User: The target is a prepilin-type N-terminal cleavage/methylation domain-containing protein from Allochromatium: MRRTTFDQGRRRDQRGFSLNEALISLTVLTSGLLTLAQFQGDLHENRRQTKAQTTAINLVLDKVEELRDLAAGGETLQDGEDIAAERPGDSTRFARSWTIRPGAQSGVDEVRVVARWEGAGGELRTTGLRTLIAP
The starting design is a 94-residue minibinder: DDKKSKKKIKKLIMKLAKLHFKQYKKIFKELLEMAKEYKKQNKLVKYFENYEDEFEFEQDEEFERQFKKRIKQFLINFFLFPVVFIILFILLFK

Predicted structure:
């Protein structure tokens, strides 16, 4: 009278892994994997924008050195702007502008150089610096 | 039938664990490349700071805000899913 075959079948089913727990686990794991893939894509885009920023920094620094050379040669510094690209065929174009103002000390100019470019979503991104230049 | 289904589910969970590991490797690789790029930027800026009397650098804060948001999402995933995999591992070896 102690035949519990039905009871043993129940224990075997519950001991393994419930179907509902398996489905929930698979959903969570798949969702997590999709999130990781999206993050990897965001990192790749972030890396591209970081490289563009590095280029912009170089272009700004190049202009500062150019202005310093002009001042050392006795030239009066003037405001200006240009369009710069590090490589021919580069899809990112940089609008570079600079402004000259008298510094606090006589004979010293305050120079501001700014580079502007379009980010991935079309937003305007900028980088720049201000420094003092003396002849 | 039920045993067969559980075996298929175990195999799928192991496959997903392998894919998660592969994806973490890709992410670490990208993070290393980004660290190299930031190091390059800092070297450039630091070089000019050492030779300039007054230096002020302007940066886009929106870019950093979006990146910090994505890092937070990654950290949640990175710490949450080892716990999930440990639990599933215990269940698989039961």
């Amino acid at each position: 009278m102690r035949r519990t075959t039905f009871d043993q079948g129940r224990r075997r089913d519950q001991r393994g892994f419930s179907l509902n727990e398996a489905l929930i686990s698979l959903t969570v794991l798949t969702s997590g994997l999709l999130t990781l893939a999206q993050f990897q894509g965001d990192l790749h885009e972030n890396r591209r924008q970081t490289k563009a920023q590095t280029t912009a920094i170089n272009l700004v620094l190049d202009k500062v050195e150019e202005l310093r050379d002009l001042a050392a040669g006795g030239e009066t510094l003037q405001d200006g702007e240009d369009i710069a690209a590090e490589r021919p065929g580069d899809s990112t174009r940089f609008a570079r502008s600079w402004t000259i103002r008298p510094g606090a000390q006589s004979g010293v100019d305050e120079v501001r150089v700014v580079a502007r470019w379009e980010g991935a979503g079309g937003e305007l991104r900028t980088t720049g610096l201000r420094t003092l230049i003396a002849p | 039938d039920d045993k067969k289904s559980k075996k298929k589910i175990k195999k799928l969970i192991m496959k997903l664990a392998k894919l998660h590991f592969k994806q973490y490797k890709k992410i670490f690789k990208e993070l290393l490349e980004m660290a190299k790029e930031y190091k390059k930027q800092n070297k450039l800026v630091k070089y000019f700071e050492n030779y300039e009397d007054e230096f002020e650098f302007e940066q886009d804060e929106e870019f950093e805000r979006q990146f910090k948001k994505r890092i937070k999402q990654f950290l949640i995933n990175f710490f949450l899913f080892p716990v999930v995999f440990i639990i599933l591992f215990i269940l698989l070896f039961k």
How does it sit?

Expert: Two binder helices lie along the target's long helix, covering its Leu29, Leu33, Leu36 and Phe39, then more polar ground around its Arg47 and Thr54. Between them in sequence, a short binder strand pairs with target Gly128 and Arg130. Every structure and binding outcome here is computed, not measured.

User: Are E54V and F67L predicted to give the target a stronger partner?

Expert: No, an equivalent one is predicted. Loop residue Val54 removes a negative charge near target Glu110 and makes a backbone hydrogen bond with target Arg130. Leu67, in the second helix, loses target Leu43. The starting design remains the running best.

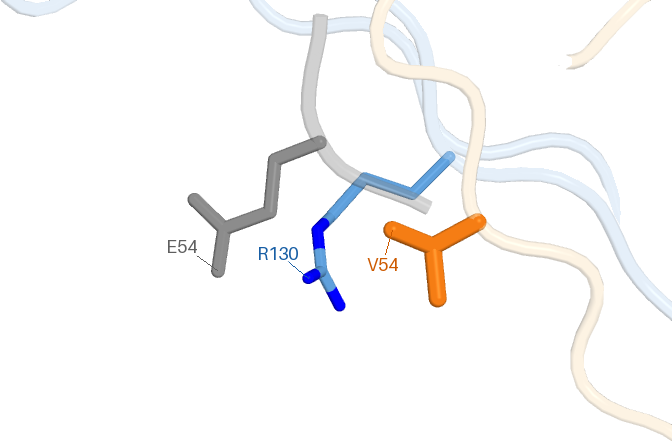
E54V beside target Arg130, with the old side chain gray, the new one orange and the target blue. The close-ups each come from a single predicted structure, whose polar contacts are dashed; a bond that most other predictions lack is treated as absent in the text.

User: Are H20N and F55L deleterious to predicted binding?

Expert: Yes, they are predicted to be. In the first helix, Asn20 keeps histidine's hydrogen bond to the target's Leu29 backbone but loses its Gly32 and Leu36. Loop residue Leu55 still meets target Leu129. Binder Glu30 and Glu37 also lose polar contacts, so the cause is unclear.

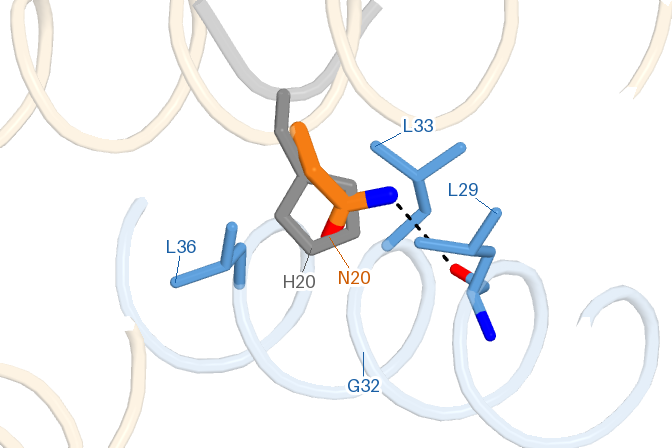
H20N with target Leu29, Gly32, Leu33 and Leu36.

User: Is weaker binding predicted with Y24S and E52H?

Expert: No, comparable binding is predicted. Little Ser24 only grazes target Leu36, where tyrosine packs. In the loop, His52 replaces a salt bridge to target Arg68 with hydrogen bonds to it and target Glu65, perhaps a fair exchange.

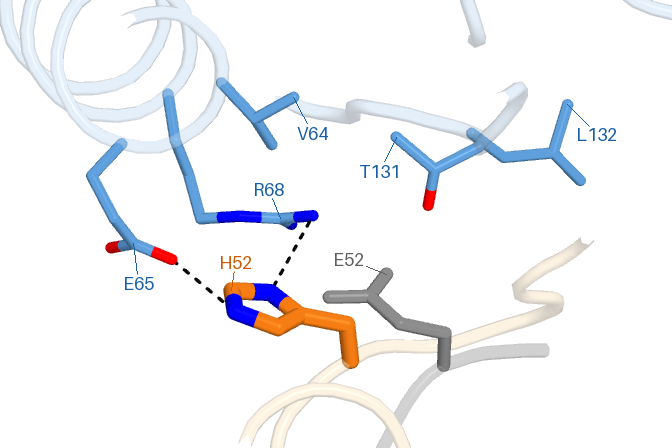
E52H near target Glu65, Arg68 and Thr131.

User: Are F74A and L91E expected to make a stronger partner?

Expert: No, an equivalent one in the prediction. In the second helix, Ala74 gives up target Leu36 but keeps target Phe39, while Glu91 touches target Phe17 as leucine does. Neither original side chain seems essential here.

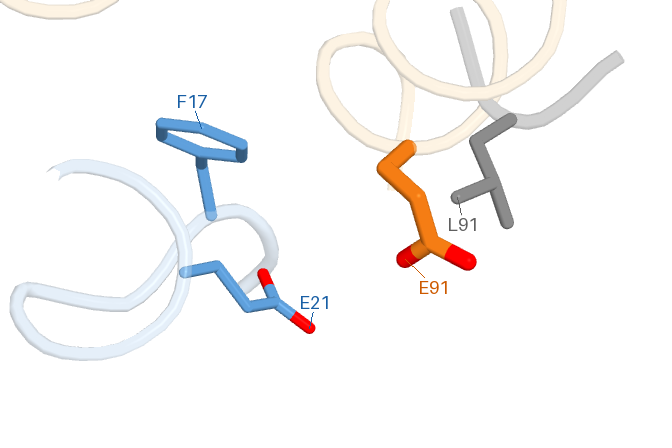
L91E with target Phe17 and Glu21.

User: Are F55L and N77Y deleterious?

Expert: No, they are predicted to be advantageous, and this candidate becomes the running best. Asn77 reaches only target Leu36, while Tyr77 also covers target Thr35, plausibly because its ring buries more of the helix. Leu55 moves from target Leu129 to Thr131, and binder Phe57 gains target Leu61 and Leu129. Either mutation could contribute.

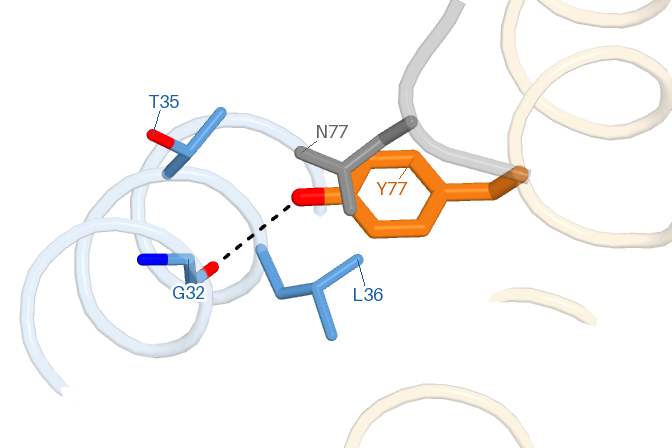
N77Y with target Gly32, Thr35 and Leu36.

User: Is the candidate with K40H and Q73Y expected to bind less well than the running best?

Expert: Yes, weaker binding is predicted. His40, like lysine, merely brushes target Thr54. In the second helix, Gln73 rests against target Phe39, but Tyr73 finds no lasting contact, which may explain the decline.

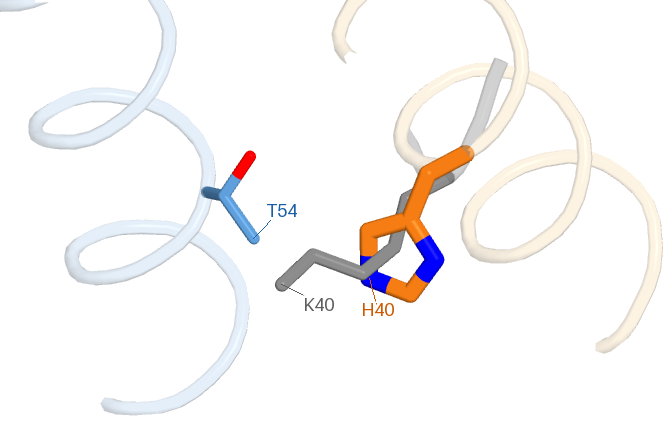
K40H beside target Thr54.

User: Do Q41N, L44I and F63D give a stronger modelled partner?

Expert: No, a weaker one is predicted. Shorter Asn41 keeps a hydrogen bond to target Thr54 but loses another to the target's Thr50 backbone, along with its packing. Ile44 loses target Leu61. Asp63 abandons phenylalanine's broad patch, including target Gln53 and Trp117. The three losses cannot be weighed separately.

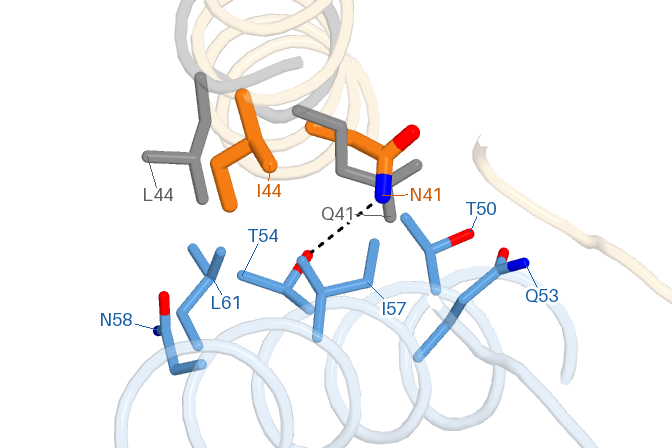
Q41N and L44I with target Thr50, Gln53, Thr54, Ile57 and Leu61.

User: Are Y24F and Y38L deleterious?

Expert: No, the prediction is that they help, and both join the running best. Tyr24 has no stable target contact at this stage, and Tyr38 hardly reaches target Thr50. Phe24 settles against target Leu36 and Leu38 against target Thr50. Dropping the hydroxyls may let these first-helix positions pack more snugly.

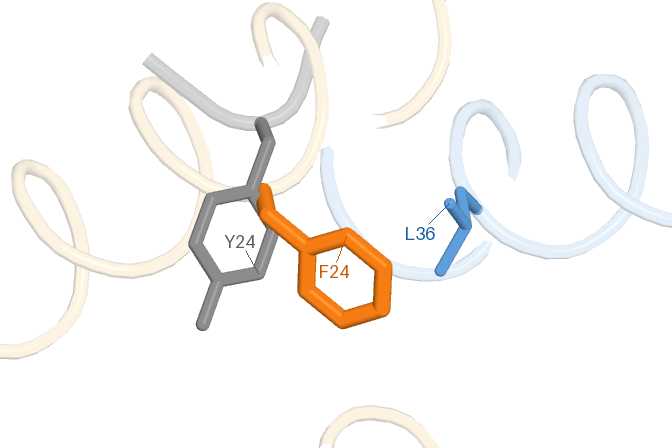
Y24F beside target Leu36.

User: Is weaker binding expected from K6Q, V45N and E56F?

Expert: Yes, weaker binding is predicted. Gln6 loses target Phe17, and Asn45 loses a faint contact with target Ile57. On the strand, Phe56 lies against target Arg112, Thr127 and Gly128 but loses the backbone bond to target Arg130. Altered strand pairing is one possible cause.

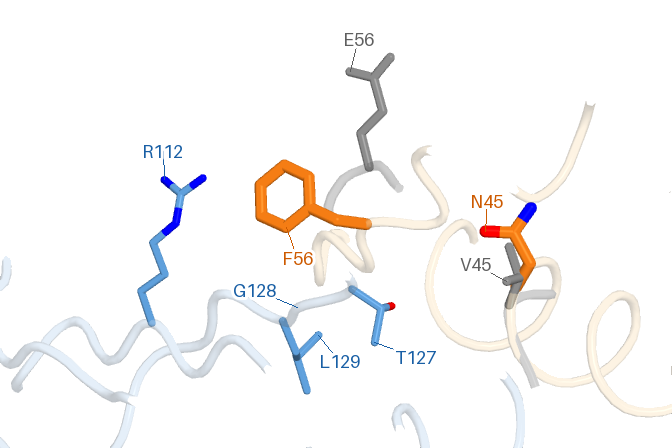
E56F and V45N with target Arg112, Thr127, Gly128 and Leu129.

User: Are Q41N and F48Y predicted to make a stronger partner?

Expert: No, the modelled partner is equivalent. Asn41 again retains only its bond to target Thr54, and Tyr48 meets target Leu61 as phenylalanine does. Glutamine's wider network may matter less than it appears to.

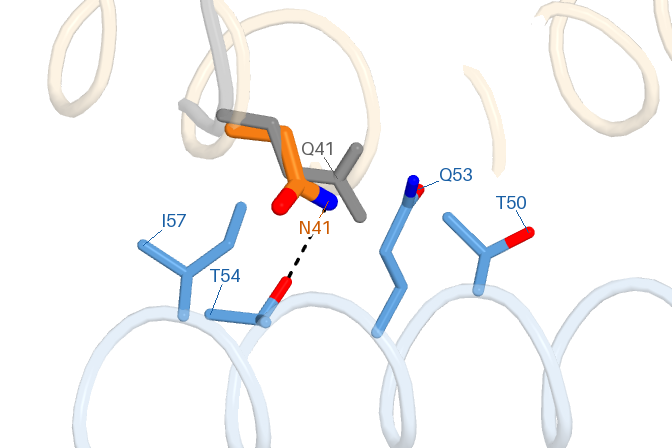
Q41N with target Thr50, Gln53, Thr54 and Ile57.

User: Are L16R and K40I deleterious?

Expert: Yes, severely so in the prediction. Ile40 stays at the fringe of target Thr54. Arg16 still touches target Leu29, but brings a charge to a greasy surface, a likely penalty. The binder shifts, and its Glu30 loses target His44 and Arg47.

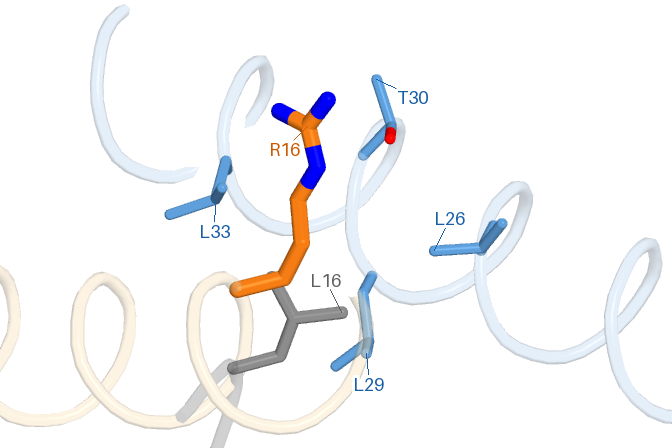
L16R with target Leu26, Leu29, Thr30 and Leu33.

User: Is the candidate with E37R and F74A expected to bind less well?

Expert: Yes, far weaker binding is predicted. Arg37 loses glutamate's hydrogen bond to target Thr54 and puts positive charge near target Arg47. Ala74 keeps target Phe39 and is tolerated in the earlier candidate, so the charge reversal is the likelier cause.

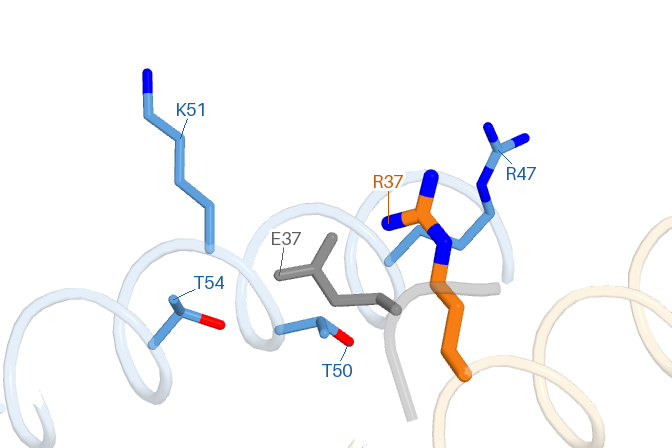
E37R with target Arg47, Thr50, Lys51 and Thr54.

User: Are F57K and L91R expected to give a stronger partner?

Expert: No, a much weaker one is predicted. The strand's Phe57 nestles among target Ile57, Leu61 and Leu129, and lysine holds none of them. Arg91 gains a salt bridge to target Glu21, apparently too little to offset that lost hydrophobic anchor.

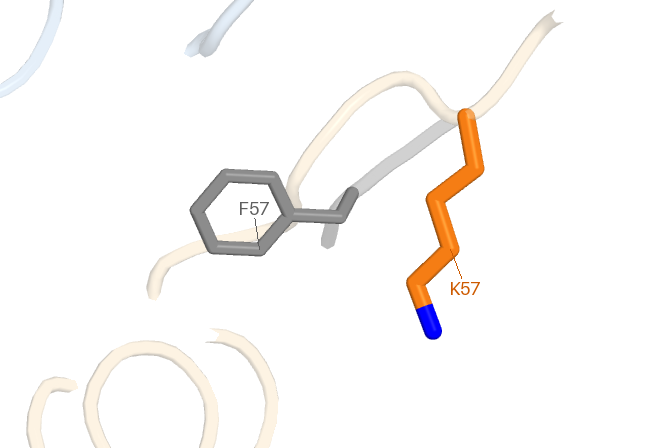
F57K, with no target residue close enough to draw.

User: Are H20N, Y51N and F63D deleterious?

Expert: No, they are predicted to improve binding, and all three enter the running best. Asn20 adds a hydrogen bond to the target's Leu33 backbone while keeping the one to its Leu29. Asp63 trades broad packing for a salt bridge with target Arg125. Position 51 has no firm target contact either way. H20N and F63D each appear in an earlier, poorer candidate without these new bonds, so context seems to matter.

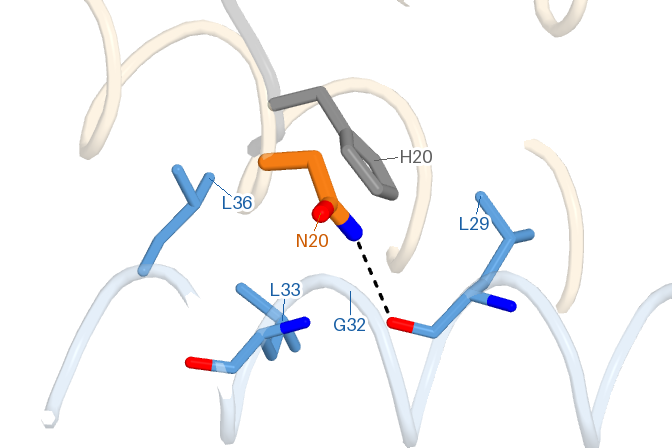
H20N with target Leu29, Gly32, Leu33 and Leu36.

User: Is weaker binding predicted with F24W and E56K?

Expert: No, comparable binding is expected. Larger Trp24 firms up a now slight contact with target Leu36. Lys56 loses the salt bridge to target Arg130 but keeps the backbone bond, suggesting that pairing matters more than charge here.

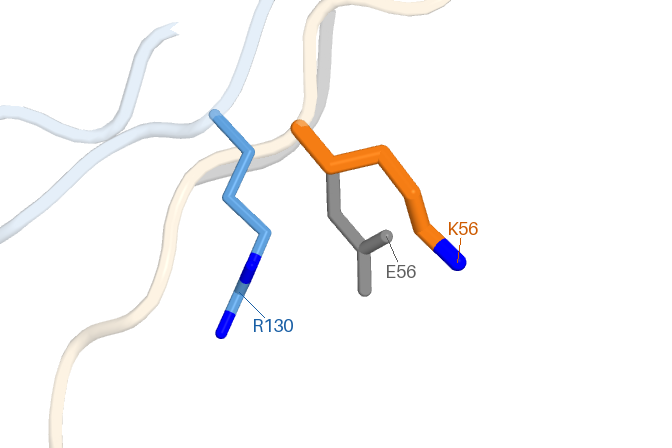
E56K beside target Arg130.

User: Do Q23M and D63S make a stronger modelled partner?

Expert: No, an equivalent one is predicted. Met23 swaps a hydrogen bond to target Gln40 for packing on it and target Ala37. Ser63 replaces the salt bridge with hydrogen bonds to target Thr50, Gln53 and Arg125. Both look like even trades.

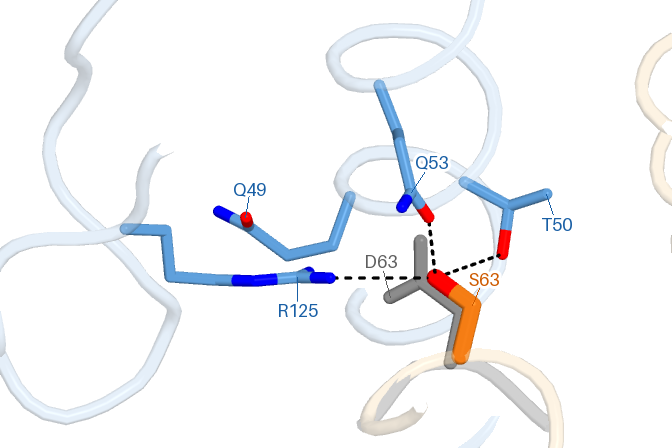
D63S with target Gln49, Thr50, Gln53 and Arg125.

User: Which design is best overall, and what does this target want?

Expert: The best carries H20N, Y24F, Y38L, Y51N, F55L, F63D and N77Y. Its modelled interface is confident, and its predicted binding is far better than the start's: DDKKSKKKIKKLIMKLAKLNFKQFKKIFKELLEMAKELKKQNKLVKYFENNEDELEFEQDEEDERQFKKRIKQFLIYFFLFPVVFIILFILLFK

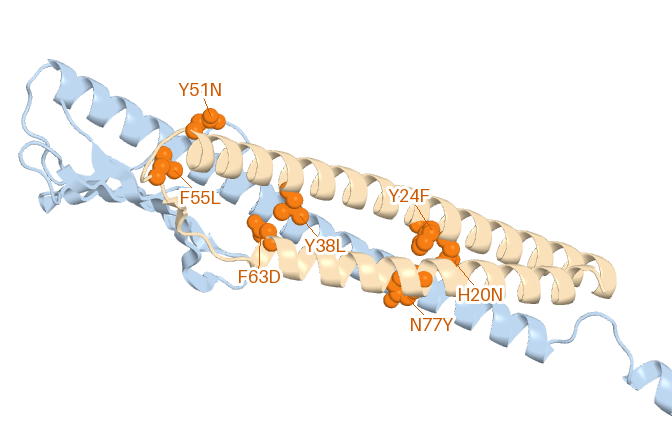
The final complex, target pale blue and binder pale orange, with mutated side chains as orange spheres.

The predictions favor hydrophobic side chains against the target's nonpolar patches: binder Leu16 on its Leu29, Tyr77 over its Thr35 and Leu36, Leu38 on its Thr50, and Phe57 among its Ile57, Leu61 and Leu129. They favor binder Glu30 and Glu37 near target Arg47 and Thr54, a small polar residue at binder position 63 facing target Arg125, and, depending on context, binder Asn20 bonding to the target's helix backbone. The binder strand should stay paired with target Gly128 and Arg130. Although the mutations all come in groups, the clearest thing to avoid appears to be positive charge at binder positions 16, 37 and 57.